Side-chain replacements in a minibinder for a PRELI/MSF1 domain-containing protein

The target is a PRELI/MSF1 domain-containing protein from Neoptera.

Target sequence: MKYFESTSVFHFSWDQVAQGLWKRYPNPHSKHVLSEDTVSREIRGSKLFTKRLFTKTNGIPKWGERFVDSRTVHIVEESIMDPNEKIIITYTRNISYVRVMSIVEKVIYKVSKENPNWTVAERSAWIDSQVYGFGRAIQAFGLKRFRKNCQQMVEGFNHVLMTMFPLTATSLPPTTSDEATSQLNPANEGKYH

Starting binder sequence: MKFLTEASVKFYQKIFPPDASKSAIKRFIKQLRKILKKGGPNKELRKALKLYIKALEKQLRRQ

Co-folded model of the target and the binder:
Amino acid sequence: MKYFESTSVFHFSWDQVAQGLWKRYPNPHSKHVLSEDTVSREIRGSKLFTKRLFTKTNGIPKWGERFVDSRTVHIVEESIMDPNEKIIITYTRNISYVRVMSIVEKVIYKVSKENPNWTVAERSAWIDSQVYGFGRAIQAFGLKRFRKNCQQMVEGFNHVLMTMFPLTATSLPPTTSDEATSQLNPANEGKYH
Amino acid sequence: MKFLTEASVKFYQKIFPPDASKSAIKRFIKQLRKILKKGGPNKELRKALKLYIKALEKQLRRQ
Repeated sequence: MKYFESTSVFHFSWDQVAQGLWKRYPNPHSKHVLSEDTVSREIRGSKLFTKRLFTKTNGIPKWGERFVDSRTVHIVEESIMDPNEKIIITYTRNISYVRVMSIVEKVIYKVSKENPNWTVAERSAWIDSQVYGFGRAIQAFGLKRFRKNCQQMVEGFNHVLMTMFPLTATSLPPTTSDEATSQLNPANEGKYH
Repeated sequence: MKFLTEASVKFYQKIFPPDASKSAIKRFIKQLRKILKKGGPNKELRKALKLYIKALEKQLRRQ
């Protein structure tokens, strides 16, 4: 099992991020997302619970095609939103090909302690494989793919947020994105400085 | 200690996903009606719930 974590900062308020979360697809950076369906939404107390089903392309290399019979992967996302505490927690996992590769992702969206007009996304992921003789290769591929998907998600989500909230987007300084990008790539955390 | 508020209901209406299935919308309307029936004296909360239910019913007819 491989563990990965990443922190990203969106230069949009929690309220703006919470609005964009449900409209983030389609976008130019997420062509691998084929479908998105909200299958349930529920209010429990003051909190909002949502379950969504995604279909995505699997992006598997030729050496891995022997382990899958479809180009698509089905994914479930379950989320809890507390608008009073300004916290969103999402749990995402693949529900097809789980024995080949299992990815469980947790994301917490919260107000930035550094700037109350910004939102921090704290991401944790667990990647595992039960394929005999190929487990390490599949985990390495899964980790590489997950890092790319995180970058694509941040770029796609920023694109949507800039479109939805253009006045906030026009006030963004051009150099701030480099710091947010370095936080999304833990292999580069020591690179700058 | 946190209760459902008018502000939260208005915010939840803003963030309703456009891709919700007919069955998901129907179940959510049923739940909102249950909350509305239990609602206390808060006139503004009841108004926000009624407006949200009406918007969801309109969305359901378009699908």

All structures and effects described here are predictions from a model, and none has been checked by experiment.

Q: What happens when the starting binder receives the replacement A20M?

A: Predicted binding is improved, and this mutant becomes the current lead. Ala20, in the loop between the binder's helices, touches the target's Thr38. Methionine keeps that contact and also reaches target Arg41, so the longer nonpolar side chain probably covers more of this strand. Elsewhere, binder Tyr12 and Leu32 gain contacts with target Met81 and Ile43 respectively, while binder Phe16 leaves Arg41 and Ser21 loses its backbone hydrogen bond to Thr38.

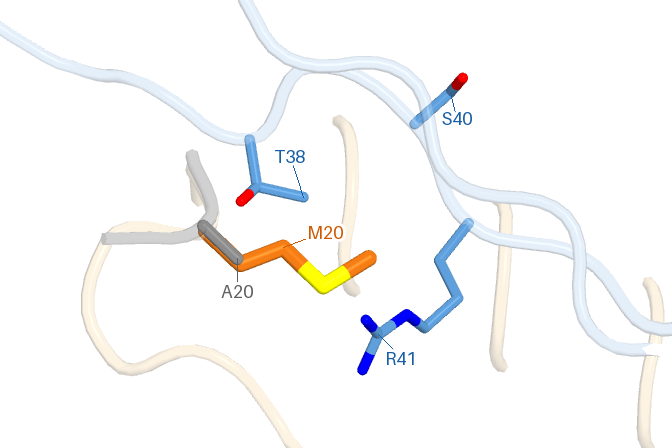
A20M near target Thr38, Ser40 and Arg41, with the old side chain in gray, the new one in orange and target residues in blue. Dashes in these pictures mark polar contacts in a single prediction; some don't hold up in repeat predictions, and the text doesn't count them.

Q: How does D19N, next door in the loop, affect the current lead?

A: Predicted affinity rises, and the replacement is carried forward alongside A20M. Binder Asp19 forms a salt bridge with target Arg52 and a hydrogen bond with Thr38, but it also lies against Asp37 and close to the like charge of Glu36. Asparagine gives up the salt bridge, hydrogen-bonds to the backbone of Glu36 and pairs backbone to backbone with Thr38. An uncharged amide, which can donate hydrogen bonds, seems to suit this acidic stretch better.

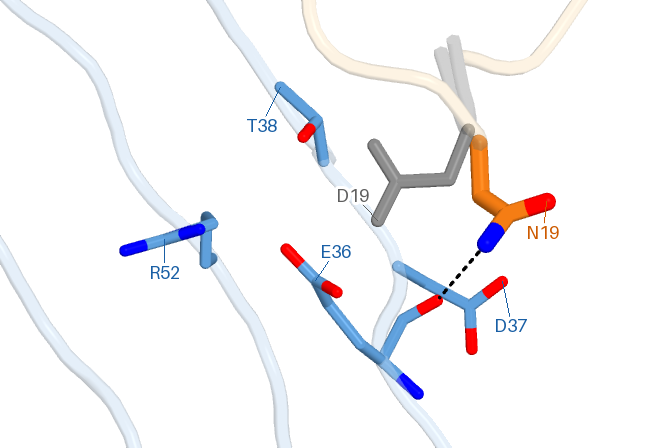
D19N with target Glu36, Asp37, Thr38 and Arg52.

Q: What does F11M do in the binder's first helix?

A: It is predicted to be neutral, so the lead stands. Phe11 lies against the target's helix at Trp14, Asp15, Ala18 and Gln19, and also meets Met81. Methionine retains only Asp15, while binder Ser8 picks up target Pro83. The ring's broad contact is apparently dispensable when another hydrophobic side chain takes its place.

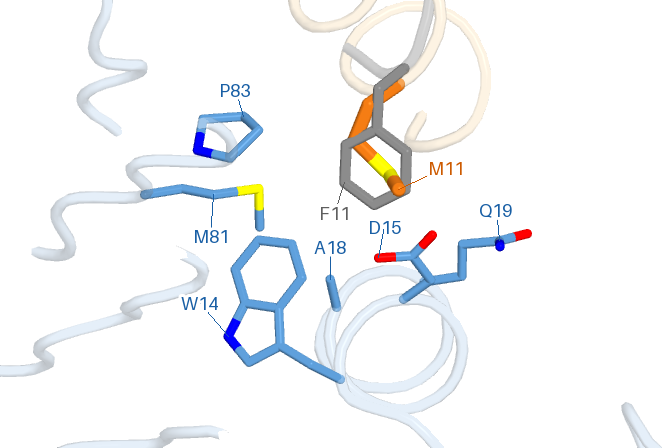
F11M with target Trp14, Asp15, Ala18, Gln19, Met81 and Pro83.

Q: What is the effect of I15A, a turn further along that helix?

A: Predicted binding is essentially unchanged, and Ile15 stays. The isoleucine nestles among target Gln19, Trp22, Leu48 and Met81, and its backbone hydrogen-bonds to Arg41. Alanine keeps only Met81 and that bond, which needs no particular side chain. Binder Ser21 regains its backbone bond to target Thr38 and binder Lys2 touches target Asn84, perhaps offsetting the lost packing.

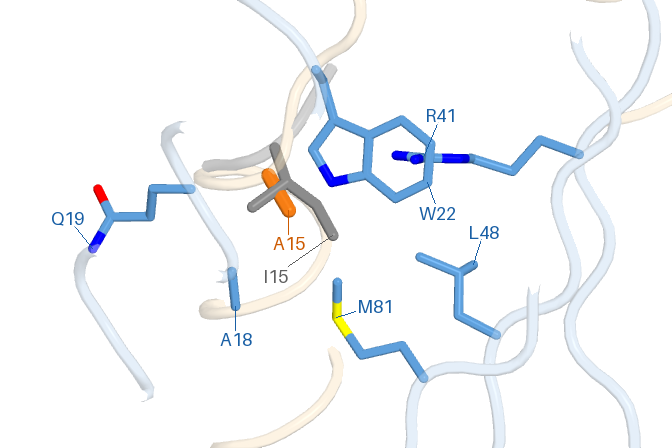
I15A with target Ala18, Gln19, Trp22, Arg41, Leu48 and Met81.

Q: And I15V at the same position?

A: This too is predicted to be neutral and is not adopted. Valine keeps isoleucine's contacts with target Gln19, Trp22 and Met81 and the backbone bond to Arg41, trading Leu48 for Ala18. Binder Pro17 also meets Trp22. Together with the alanine mutant, this suggests that position 15 accepts nonpolar side chains of several sizes.

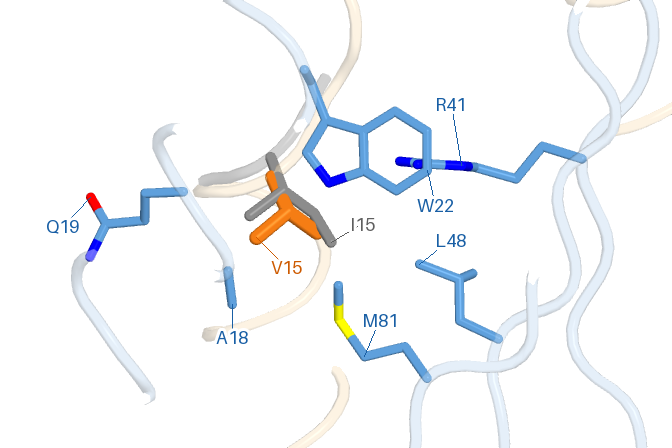
I15V with target Ala18, Gln19, Trp22, Arg41, Leu48 and Met81.

Q: How does the lead respond to F11Y?

A: Predicted affinity falls sharply, so Phe11 remains. The model cannot place this mutant reliably, leaving no new contacts to compare. Tyrosine adds only a hydroxyl to the ring that lies by target Trp14, Ala18 and Met81. Since methionine is tolerated, the likely trouble is that this largely nonpolar patch has no room or no partner for the extra polar group.

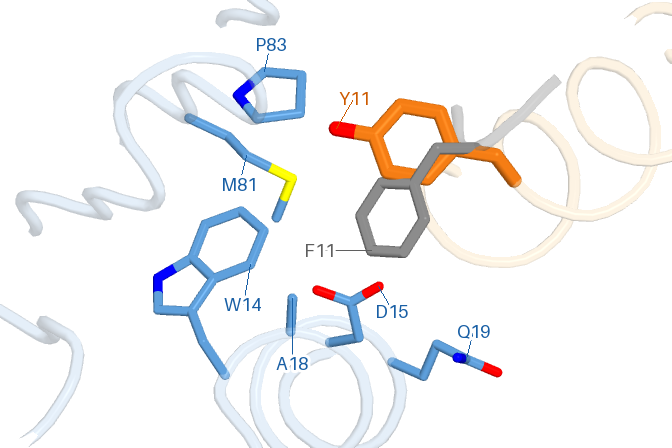
F11Y, overlaid on the lead's pose, with target Trp14, Asp15, Ala18, Gln19, Met81 and Pro83.

Q: What follows from R27Q in the binder's second helix?

A: Predicted binding stays about level, and the lead is retained. Arg27 hydrogen-bonds to the backbone of target Val39, whereas the shorter glutamine finds no lasting partner. Binder Ser21 recovers its bond to target Thr38, and binder Tyr12 slips off target Met81. The arginine's hydrogen bond appears to be optional.

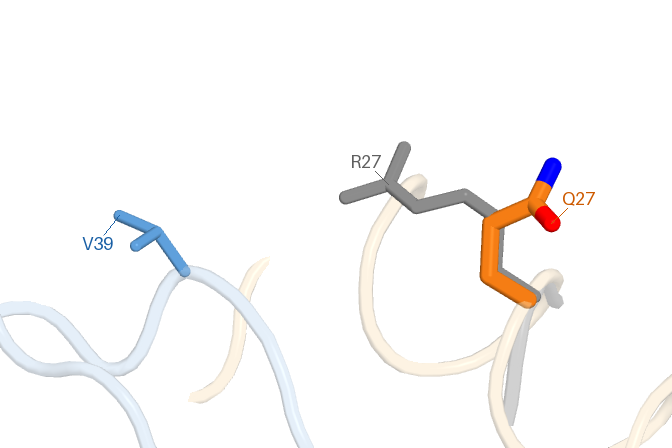
R27Q beside target Val39.

Q: What about F3N+L4G, near the binder's N-terminus?

A: The pair is predicted to be strongly deleterious and is dropped. In the lead, Phe3 only grazes target Ser46 and Asn84, while Leu4 rests against Ile43 and Ser46. The mutant has no dependable binding geometry. Glycine removes a hydrophobic contact and loosens the chain, which could explain the result, but the loss of Phe3 may matter as well.

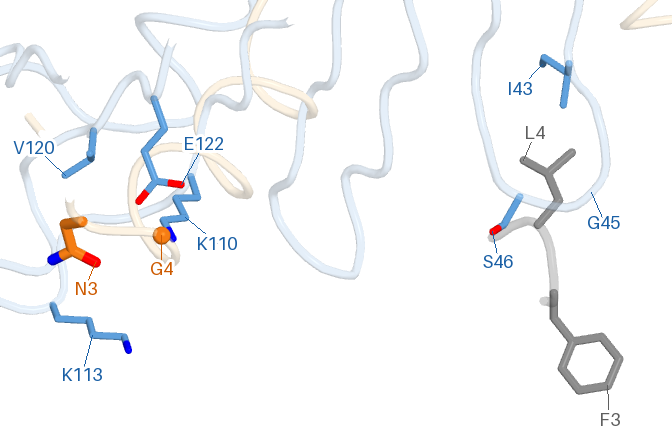
F3N+L4G, overlaid on the lead's pose, with nearby target residues including Ile43, Gly45 and Ser46.

Q: How does K2E+I15A compare with the current lead?

A: Predicted affinity holds roughly steady, and neither replacement is kept. Binder Lys2 only brushes target Ser46, and glutamate there sits near the like charges of target Asp82 and Glu85. Ala15 behaves as before, keeping Met81 and the backbone bond to Arg41. As I15A alone is also neutral, the charge reversal seems to cost little, perhaps because the chain end can move.

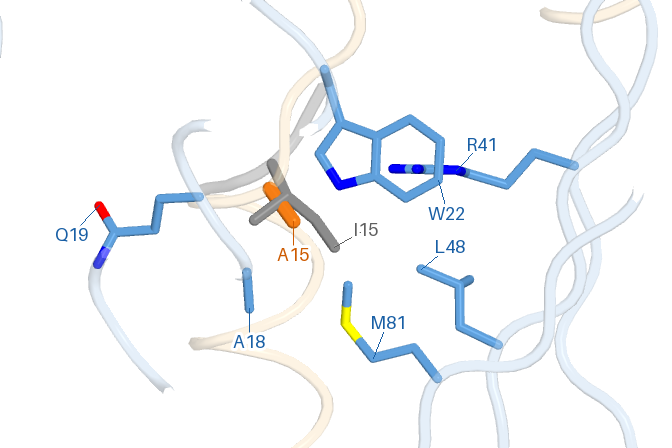
The I15A replacement of this mutant with target Ala18, Gln19, Trp22, Arg41, Leu48 and Met81.

Q: What does T5H+L32Y do?

A: Predicted binding is greatly reduced, and the lead stands. Binder Thr5 makes only a glancing contact with target Asn84, while Leu32, in the second helix, leans on target Ile43. No trustworthy arrangement emerges for the mutant. A bulky tyrosine might crowd Ile43 or the binder's own core, though its effect cannot be separated from that of the histidine.

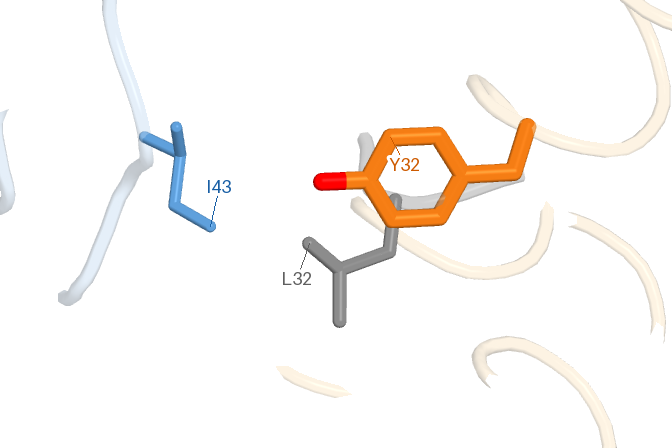
The L32Y replacement, overlaid on the lead's pose, beside target Ile43.

Q: What is the result of Y12K+L32W?

A: Predicted affinity drops steeply, with no convincing placement on the target, and the mutant is set aside. Binder Tyr12 sits among target Ile43, Leu48, Met81 and Pro83 and hydrogen-bonds to the backbone of Ser46 and Leu48. Lysine would bring a charge into this hydrophobic site, while tryptophan would add bulk where Leu32 meets Ile43. Either or both could be responsible.

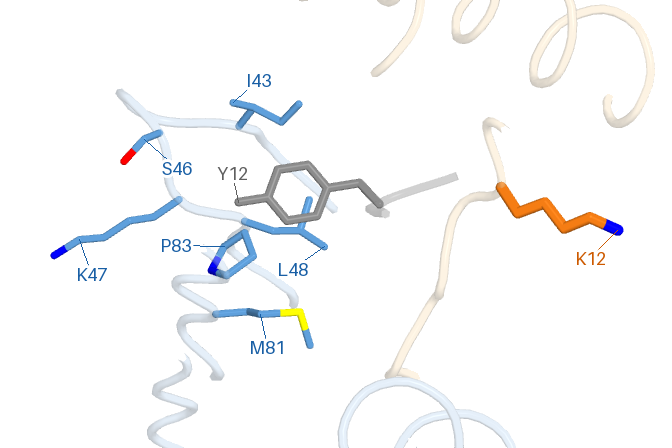
The Y12K replacement, overlaid on the lead's pose, with target Ile43, Ser46, Lys47, Leu48, Met81 and Pro83.

Q: How does K2L+L4Y fare?

A: It is predicted to be highly deleterious and is not carried forward. Leu2 loses lysine's faint contact with target Ser46. Tyr4 still meets target Ile43 but touches Gly45 in place of Ser46. Binder Phe3 gains a backbone bond to Ser46 and Phe11 reaches target Pro83, while binder Tyr12 loses Met81 and Ile35 loses Ile43. These mixed shifts do not readily explain so large a decline, and neither replacement is isolated.

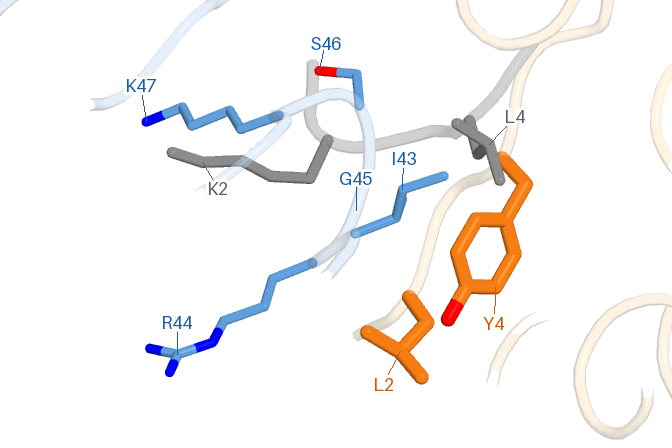
K2L+L4Y with target Ile43, Arg44, Gly45, Ser46 and Lys47.

Q: What happens with Y12N alone?

A: Predicted binding is severely reduced, so Tyr12 stays. The model finds no reliable complex. Asparagine is probably too short and polar to fill the space among target Ile43, Leu48, Met81 and Pro83 while reaching the backbone of Ser46 and Leu48. This single replacement points to the tyrosine as an anchor, and its removal could also account for the result with Y12K+L32W.

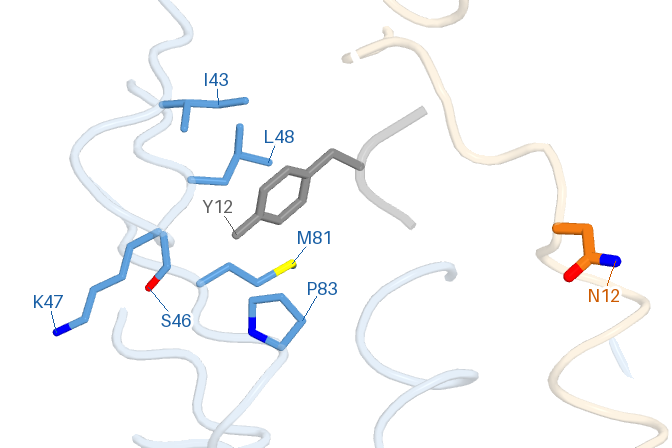
Y12N, overlaid on the lead's pose, with target Ile43, Ser46, Lys47, Leu48, Met81 and Pro83.

Q: What does F28Y+Q31N do in the second helix?

A: The pair is predicted to be beneficial and joins A20M and D19N in the current lead. Binder Phe28 lies across target Arg41, Glu42 and Ile43, and tyrosine keeps Arg41 and Glu42. Asn31, like Gln31, touches Glu42 and hydrogen-bonds to the backbone of Ile43, but no longer packs against Ile43. Binder Tyr12 also loses target Met81. A hydroxyl may suit the charged neighbors and a shorter amide may be easier to hold still, but the contacts alone do not explain the gain or assign it to either replacement.

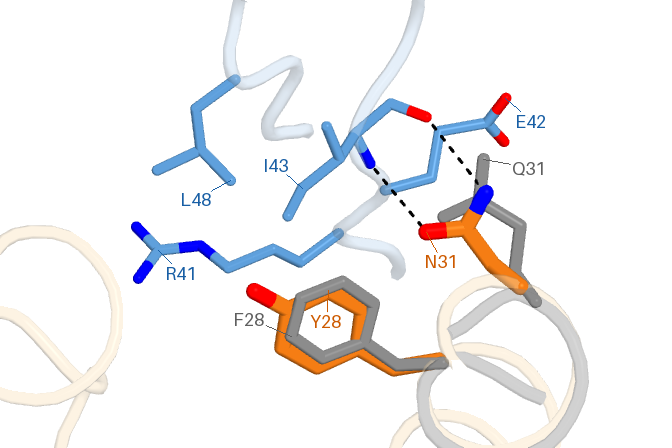
F28Y+Q31N with target Arg41, Glu42, Ile43 and Leu48.

Q: What if position 31 is shortened again, with N31S?

A: Predicted affinity falls, and Asn31 is retained. Serine only skims target Arg41 and Glu42, giving up asparagine's firmer contact with Glu42 and its hydrogen bond to the Ile43 backbone. Binder Ser8 gains a hydrogen bond to target Asn84 and Phe11 touches Pro83, apparently without compensating. Both glutamine and asparagine reach the Ile43 backbone, so serine is probably too short.

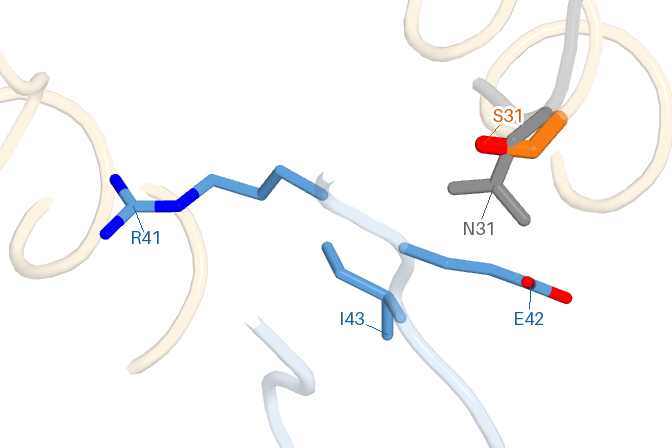
N31S with target Arg41, Glu42 and Ile43.

Q: How does P17A, in the connecting loop, affect the lead?

A: Predicted binding is far weaker, and the replacement is rejected. Binder Pro17 fits against target Trp22, Thr38 and Arg41, while the alanine mutant cannot be positioned with any certainty. Proline offers a nonpolar ring and restricts the backbone, so removing it may cost both direct contact and the loop shape that presents Asn19 and Met20.

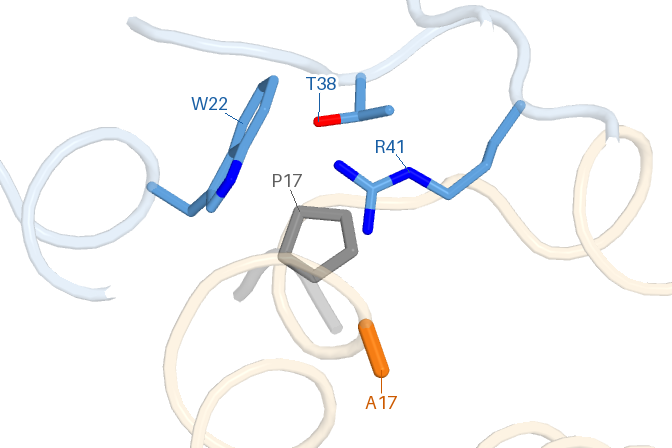
P17A, overlaid on the lead's pose, with target Trp22, Thr38 and Arg41.

Q: What is the effect of N19R?

A: It is predicted to be strongly deleterious, so Asn19 stays. Arginine makes no persistent contact with the target, losing asparagine's bonds to the backbones of Glu36 and Thr38. Binder Ser8 and Phe11 gain contacts with target Asn84 and Pro83 respectively. Although a positive charge might seem to suit this acidic stretch, the ordering of asparagine, then aspartate, with arginine well below asparagine, suggests that a compact, uncharged hydrogen-bonding group fits best.

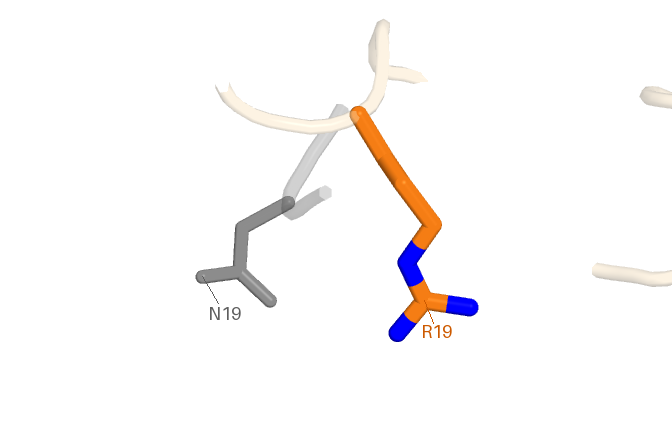
N19R, with the earlier binder overlaid on the mutant's pose and no target residue close enough to be drawn.

The best design overall is D19N+A20M+F28Y+Q31N. Its predicted binding is greatly improved over the starting binder, and its interface is modelled with confidence.

Final binder sequence: MKFLTEASVKFYQKIFPPNMSKSAIKRYIKNLRKILKKGGPNKELRKALKLYIKALEKQLRRQ

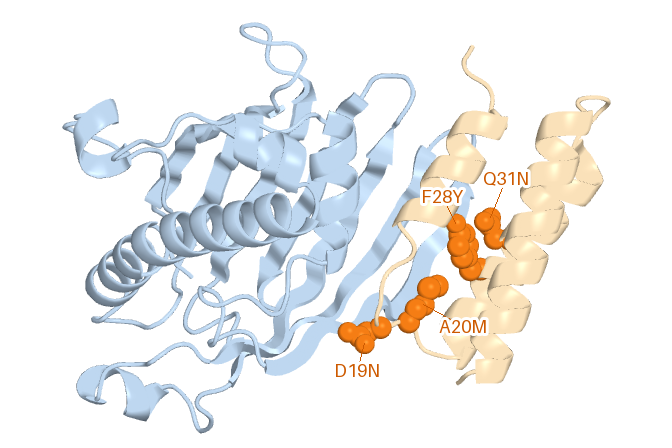
The final complex, with the target in pale blue, the binder in pale orange and side chains that differ from the start as orange spheres.

The predictions favor a binder that anchors Tyr12 among target Ile43, Leu48, Met81 and Pro83, with hydrogen bonds to the neighboring backbone, and holds Pro17 against target Trp22, Thr38 and Arg41. Along the target strand from Glu36 to Ile43, they favor asparagine at binder position 19, methionine at 20, and tyrosine at 28 paired with asparagine at 31, the amides bonding to the target's backbone. Binder position 11 does well with phenylalanine or methionine, position 15 accepts isoleucine, valine or alanine, and positions 2 and 27 show some latitude.

The predictions argue against tyrosine at binder position 11, replacing Tyr12 with a small polar residue, removing Pro17, a charge at 19 and serine at 31. Binder Leu4 and Leu32, both in contact with target Ile43, are best kept, although the evidence for them comes only from paired replacements.